The site on POP5, a protein subunit of ribonuclease P/MRP from Perkinsus, poses a problem of mixed chemistry. It offers a strip of greasy helical side chains, with positive charge at one end and negative charge toward the other, and beside it a loop with exposed backbone. A binder has to cover the grease, complement the charges and find hydrogen bonds to that loop. Every structure and binding outcome here comes from computation, with nothing measured in the lab.

The target sequence: MAGRVSSRYLVLELQPADGQSSIANVIKTSLEKEVRAAIHTNFGDYGAAMIGQVTKVAEVVDITPRRVIAVIKTPAFHTEDCVGSLDTSLRSVKVGSGREMPIKFRVVAIVGSAPNVRKRILYYMVEGLGVADEKKLKTISERLDTLT

The starting design, a 71-residue minibinder: SREARRRRLERQLAANQALAAALEPKVEAARRRNGPGGGSEAEQAEEESLVYRHKMARNRIVLLQVLLADL

Predicted starting complex, target first:
């Protein structure tokens, strides 16, 4: 069944709303709940069933304590609805301490495959952000290599 | 074309490998000159610049290897 529906990966950059607070260690399952709640708020029970249940947070990686990449996998047909729901309703994330942290986000890329997610994030880290930490780059590359 | 893209990426990889190799002895020399206490402000800035450029060349190699493997 999973192979019948084309997926898209939303590559989101999360930053603290205050520009200063740490949002490292976003709790993946909590973010997934917030994404699904955003979809439910914007599309009701129908959207929760058709979009929310098949939308998931595939990965979360910390580039810095104030810059976190979240990868959201959603059906290709519903990509715009998912982005719109997040724009309207995604305002905070829960981090490892249990705190709810206000955030802002932007869509860095929308890509059609897991290998392209890895390439796009690594490209962004090196060419966009100038990340010089080789250990961090390799660690994140290895985590993204397991993405499905 | 895919072949043209491969050749371009391979040239970029070779260039960054050469750059990293050229920077490595310069970083080492700057560190020896400055020692644990560091040199003047200008000498410390030069060392920091060389270290950054070396690290970035190395990270571009990692990126290019990923791009080539997935081509």
């Amino acid at each position: 069944m999973a192979g019948r529906v084309s997926s898209r990966y939303l590559v989101l950059e999360l930053q603290p709303a205050d520009g200063q607070s740490s949002i490292a260690n976003v709790i993946k399952t909590s973010l997934e709940k917030e994404v699904r709640a955003a979809i439910h708020t914007n599309f009701g029970d129908y959207g929760a069933a058709m979009i929310g249940q098949v939308t998931k947070v595939a990965e979360v990686v910390d580039i810095t304590p104030r810059r976190v990449i979240a990868v959201i996998k959603t059906p290709a047909f519903h990509t715009e609805d998912c982005v719109g729901s997040l724009d309207t309703s995604l305002r905070s994330v829960k981090v490892g301490s249990g705190r709810e942290m206000p955030i802002k986000f932007r869509v860095v890329a929308i890509v059609g495959s897991a290998p392209n997610v890895r390439k796009r994030i690594l490209y962004y880290m090196v060419e966009g952000l100038g990340v010089a930490d080789e250990k961090k780059l390799k660690t994140i590359s290895e985590r993204l290599d397991t993405l499905t | 074309s895919r072949e043209a893209r491969r050749r371009r990426l391979e040239r970029q990889l070779a260039a960054n490998q050469a750059l990293a190799a050229a920077l490595e002895p310069k970083v080492e020399a700057a560190r020896r000159r400055n020692g644990p206490g560091g040199g003047s402000e200008a000498e410390q800035a030069e060392e920091e610049s060389l270290v950054y450029r070396h690290k970035m060349a190395r990270n571009r190699i990692v990126l290019l290897q990923v791009l080539l493997a997935d081509l």

The binder meets the target with its second helix. Binder Met56, Val62, Leu63, Val66 and Leu67 supply the nonpolar surface, while Tyr52 and Asn59 hydrogen-bond to the target loop running from Gly130 to Asp133. Binder Arg58, Arg60 and Asp70 form salt bridges with target Glu134, Glu127 and Lys119, respectively. Each design below is compared with the baseline, meaning the best design up to that point.

## Design 1: positions 52 and 59

The predicted change in binding for Tyr52Glu/Asn59Asp is a large decrease, and the model finds no reliable way to place the binder. In the baseline, binder Tyr52 hydrogen-bonds to the backbone of target Gly130, and Asn59 to that of Val131 and Ala132. Carboxylates cannot normally donate hydrogen bonds, and these add negative charge near target Asp133 and Glu134. Either effect could hurt, and the blame cannot be divided between the swaps.

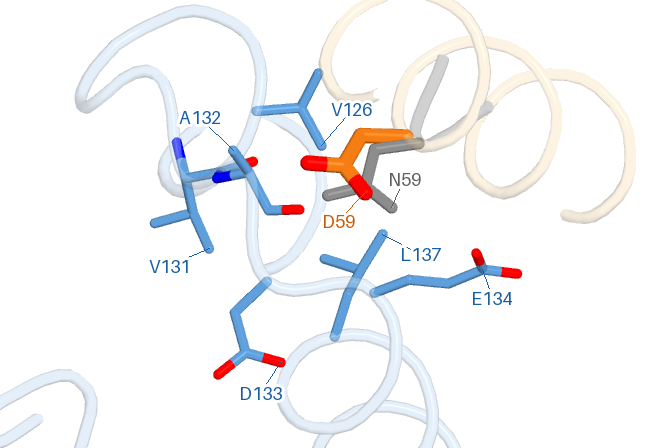
Asn59Asp laid onto the earlier pose near target Val131 to Glu134, with the old side chain gray, the new one orange and target residues blue. The close-ups each come from a single predicted structure, whose polar contacts are dashed; the text goes by what most predictions agree on, which may be fewer bonds.

## Design 2: position 58

Arg58Ser is likely a major setback for predicted binding. Binder Arg58 forms a salt bridge with target Glu134, and with serine there the complex has no dependable pose. Serine is short and neutral, so it probably lacks both the reach and the charge to engage that glutamate.

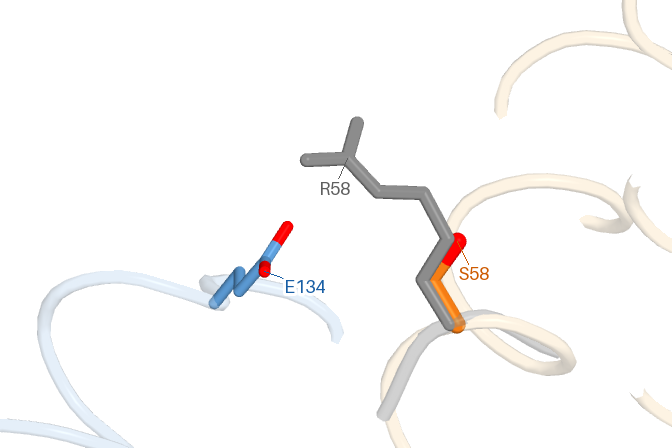
Arg58Ser overlaid on the earlier pose, beside target Glu134.

## Design 3: position 67

Compared with the baseline, Leu67Phe produces tighter predicted binding. Near the end of the binder's second helix, leucine rests against target Lys119 alone. Phenylalanine keeps that contact and also reaches target Tyr123. A broad, flat ring plausibly covers more of the lysine's hydrocarbon stem and the surface beside it. The swap joins the baseline.

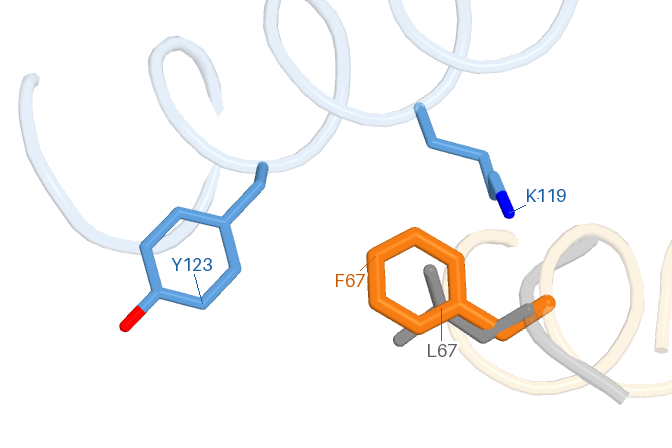
Leu67Phe with target Lys119 and Tyr123.

## Design 4: position 58

For Arg58Phe, the predicted call is worse. The salt bridge to target Glu134 disappears, and the ring finds no lasting partner. Binder Val62 also loses a contact it makes with target Lys138 in the current baseline. Bulk alone seems a poor substitute for arginine opposite an acidic side chain.

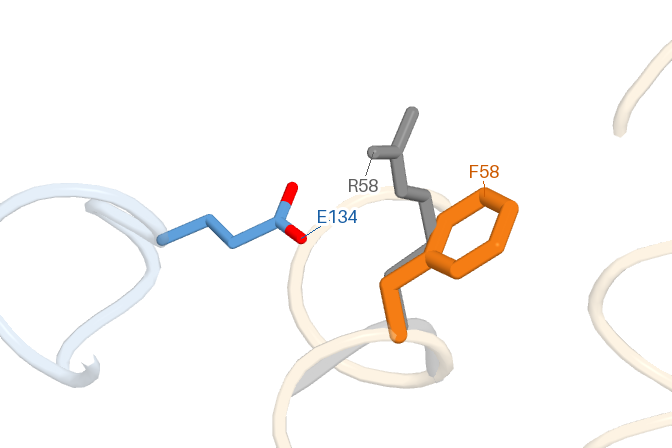
Arg58Phe next to target Glu134.

## Design 5: position 66

With Val66Ala, computed binding drops sharply, and no convincing pose remains. Binder Val66 sits against target Arg118 and Leu122. Alanine suits a helix well, but it lacks the branching methyl groups that probably fill the space between the binder and this part of the target.

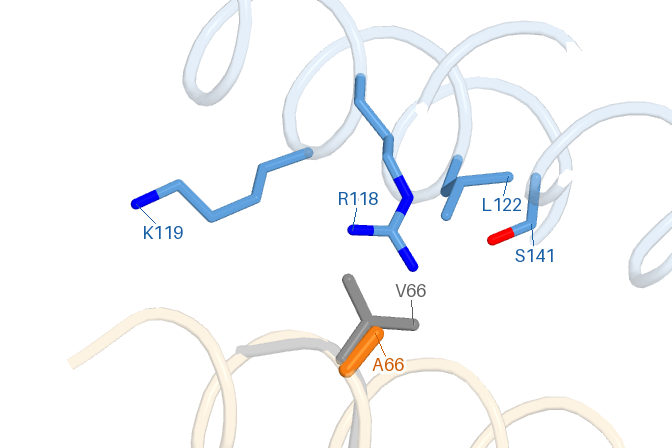
Val66Ala laid onto the earlier pose, with target Arg118, Lys119, Leu122 and Ser141.

## Design 6: position 58

Arg58Ala is expected to be a serious setback, again leaving the binder's placement uncertain. Like serine and phenylalanine, alanine has no charge to offer target Glu134. Because alanine is a good helix former, the result suggests that the trouble comes from losing arginine's long, charged side chain, more than from weakening the helix.

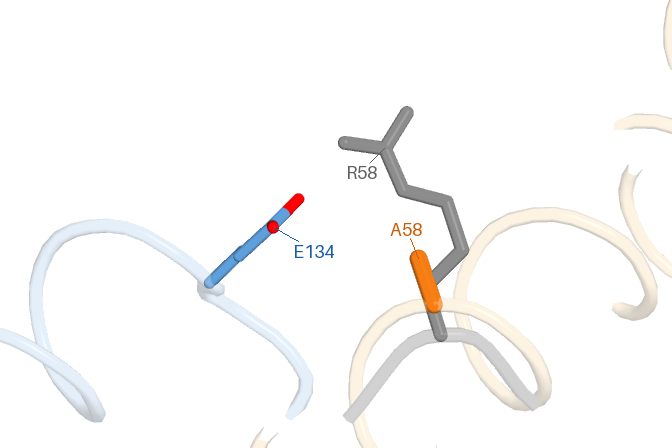
Arg58Ala beside target Glu134.

## Design 7: position 55

Set against the baseline, Lys55Gly gives much tighter predicted binding. Binder Lys55 leans on Ala132 in the target loop, whereas glycine only grazes it. The neighbors adjust: binder Asn59 trades its backbone hydrogen bond to Ala132 for one to Asp133, and Arg58 settles against Glu134, though it also comes near the like charge of target Lys138.

Glycine usually destabilizes a helix, so this is a surprise. One reading is that removing the side chain lets the loop nestle closer to the binder. Gly55 is carried forward.

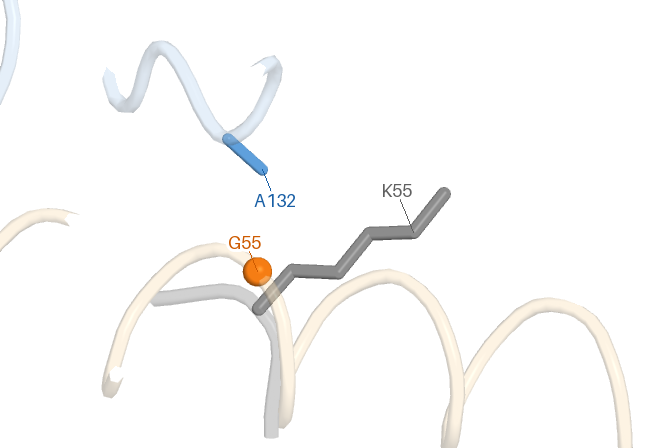
Lys55Gly opposite target Ala132.

## Design 8: positions 55 and 60

The modelled verdict on Gly55Met/Arg60Trp is far worse, with no trustworthy pose. Methionine puts bulk back where binder Gly55 skims target Ala132, and tryptophan removes the charge that binder Arg60 pairs with target Glu127. Crowding and a lost salt bridge are both plausible causes, and this design cannot separate them.

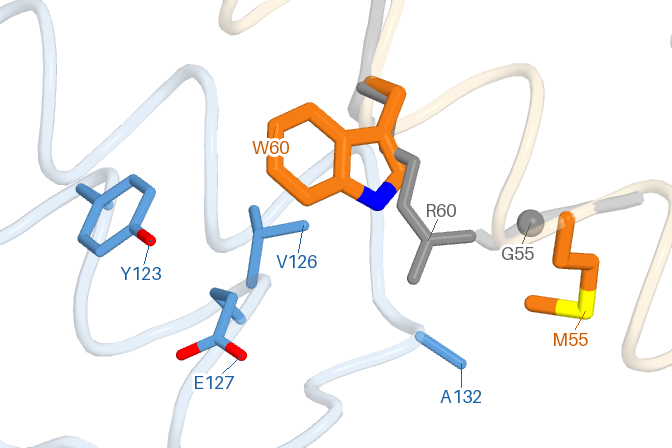
Gly55Met and Arg60Trp with target Tyr123, Val126, Glu127 and Ala132.

## Design 9: position 52

Tyr52Met brings a large decrease in predicted binding. Methionine still lies against target Ala132, as tyrosine does, but the hydrogen bond to the backbone of Gly130 is gone. Nonpolar contact alone appears insufficient here. Tyrosine probably suits this spot because its rigid ring covers the loop while presenting a hydroxyl to the backbone.

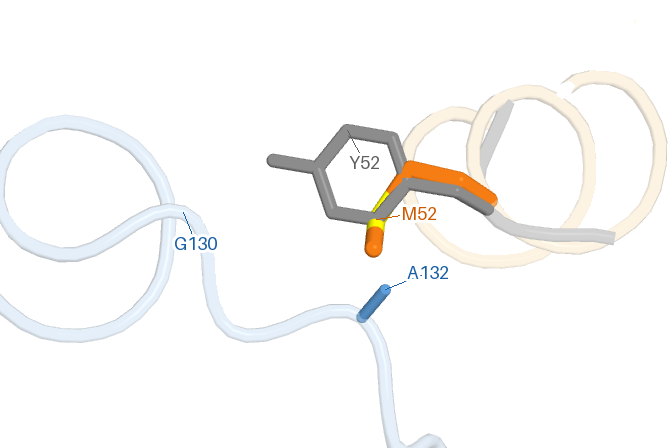
Tyr52Met beside target Gly130 and Ala132.

## Design 10: position 67

Phe67Lys is likely a severe setback in the model, which can no longer settle on a pose. The swap removes the ring that lies against target Lys119 and Tyr123 and puts a positive charge beside that lysine. Lost packing and charge repulsion may both contribute.

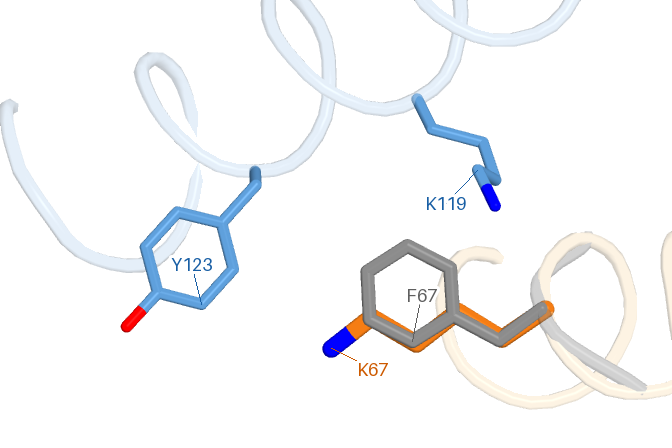
Phe67Lys overlaid on the earlier pose, with target Lys119 and Tyr123.

## Design 11: positions 5 and 54

Relative to the baseline, Arg5Tyr/His54Leu yields tighter computed binding. Position 5 is on the binder's first helix and position 54 on its second, and neither makes steady contact with the target before or after. Elsewhere, binder Asn59 regains contact with target Glu134, and Arg58 is no longer close to target Lys138.

The contacts do not really explain the gain. An indirect effect on the binder's own shape is possible, but neither swap can be credited individually. Both enter the baseline.

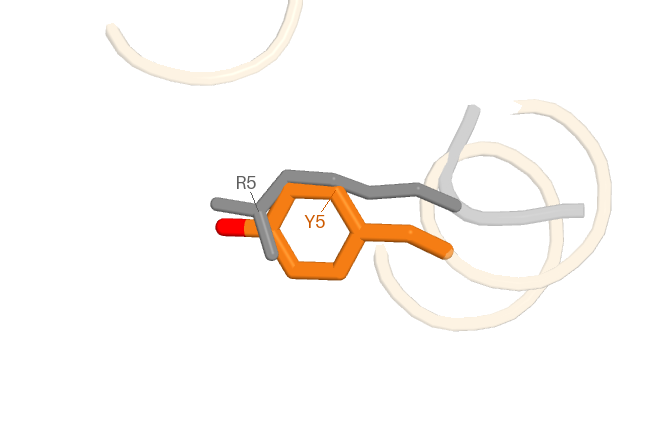
Arg5Tyr, with no target residue close enough to be drawn.

## Design 12: positions 56 and 70

For Met56Asn/Asp70Trp, the prediction is much worse, and the complex loses any well-defined arrangement. Binder Met56 spans target Val126, Gly130 and Ala132, a largely nonpolar patch that short, polar asparagine seems ill suited to cover. Tryptophan, meanwhile, cannot keep the salt bridge between binder Asp70 and target Lys119. Either loss, or both, could be responsible.

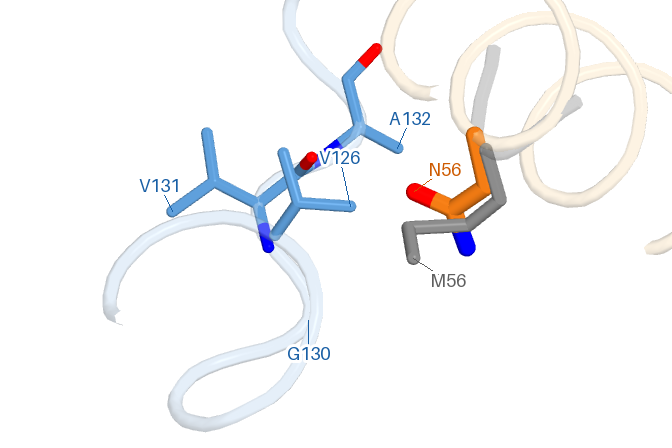
Met56Asn laid onto the earlier pose, with target Val126, Gly130, Val131 and Ala132.

## Design 13: position 62

Val62Ala makes essentially no change to predicted binding. Binder Val62 rests on target Leu137, and alanine only brushes it, so this contact seems to contribute little. The same trimming is very costly at position 66, which shows how differently two valines in one interface can behave. The baseline keeps Val62.

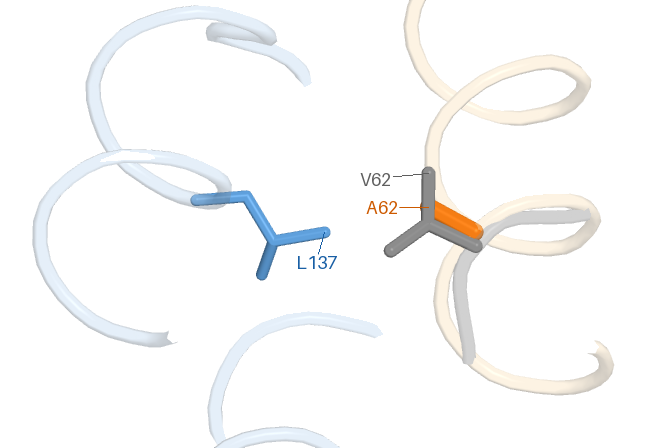
Val62Ala beside target Leu137.

## Design 14: position 67

Phe67Tyr is predicted to be a wash. Tyrosine stays against target Lys119 and adds a hydrogen bond to its backbone, but gives up the contact with Tyr123. The gain and loss may roughly cancel. Together with the leucine and lysine results, this suggests a preference for an aromatic ring beside Lys119, with or without a hydroxyl. Phe67 stays.

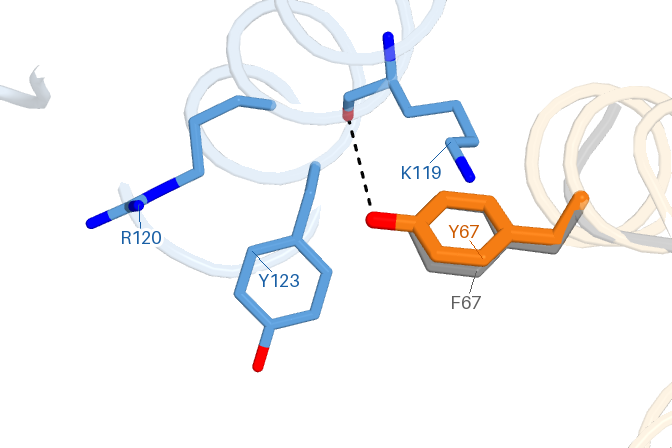
Phe67Tyr with target Lys119, Arg120 and Tyr123.

## Design 15: position 59

Compared with the baseline, Asn59Ser produces about equivalent modelled binding. Serine preserves the hydrogen bonds to the backbone of target Val131 and Asp133, and touches Val126 in place of Glu134 and Leu137. Binder Val62 picks up target Lys138, while the Arg58 salt bridge, the Val66 contact with Arg118 and the Phe67 contact with Tyr123 all lapse.

A small side chain that keeps the loop hydrogen bonds seems to be enough. The result also cautions that the salt bridge may not be the whole reason Arg58 matters. Asn59 remains in the baseline.

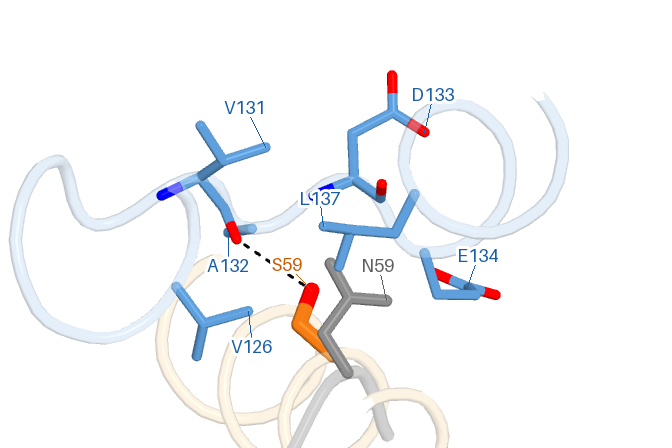
Asn59Ser among target Val126, Val131 to Glu134, and Leu137.

## Design 16: position 59

On Asn59Gln, the computed call is far worse. Glutamine touches more of the target, namely Val126, Ala132, Asp133, Glu134 and Leu137, and keeps the hydrogen bond to the Val131 backbone, but loses the one to Asp133. As with serine, binder Val62 gains target Lys138, while the Arg58 salt bridge and the Phe67 contact with Tyr123 are lost.

Since serine tolerates those shared changes, the likelier causes are the missing hydrogen bond and an extra methylene crowding the loop. Touching more residues need not mean fitting better.

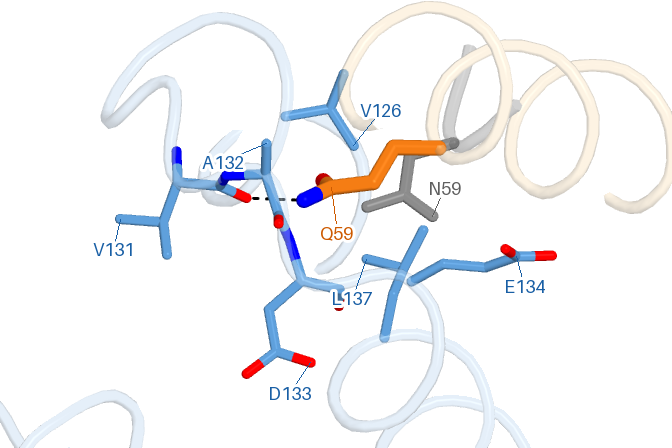
Asn59Gln among target Val126, Val131 to Glu134, and Leu137.

## Design 17: positions 62 and 63

The expected effect of Val62Ala/Leu63Gln on binding is a steep decrease, with no credible pose. Val62Ala alone, which loosens the contact with target Leu137, makes little difference, so suspicion falls on Leu63Gln, although it is not tested by itself. Binder Leu63 nestles among target Leu122, Tyr123 and Val126, where a polar amide would probably be buried without good partners.

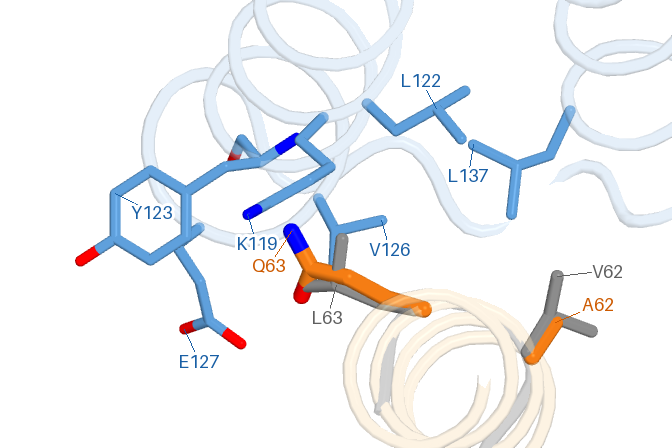
Val62Ala and Leu63Gln laid onto the earlier pose, with target Lys119, Leu122, Tyr123, Val126, Glu127 and Leu137.

## What this target wants

The best design overall is design 11, which carries Arg5Tyr/His54Leu/Lys55Gly/Leu67Phe. Its interface is modelled with confidence, and its predicted binding is far better than that of the starting design.

Its sequence: SREAYRRRLERQLAANQALAAALEPKVEAARRRNGPGGGSEAEQAEEESLVYRLGMARNRIVLLQVFLADL

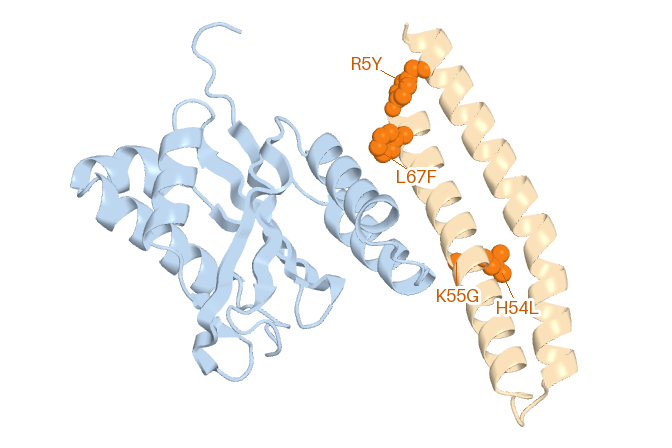
The final complex, with the target pale blue, the binder pale orange and the side chains that differ from the start as orange spheres.

Along the target helix from Arg118 to Val126, the predictions favor nonpolar coverage: valine over alanine at binder position 66, an aromatic ring at 67 and, on less direct evidence, leucine at 63. Position 62 is more forgiving and accepts alanine.

At the target loop, they favor a close fit with hydrogen bonds to the backbone. That means tyrosine at binder position 52, glycine over lysine at 55, and a compact polar residue, asparagine or serine, at 59. Opposite target Glu134, arginine at 58 beats every replacement tried. Binder Met56, Arg60 and Asp70 complement their partners and look worth keeping, though each is changed only alongside another swap. Tyr5 and Leu54 help as a pair, for unclear reasons.

The predictions argue against a positive charge beside target Lys119, a longer amide at binder position 59, and the loss of tyrosine's hydrogen bond at 52. More tentatively, they disfavor acidic side chains facing the loop and polar ones on the greasy strip.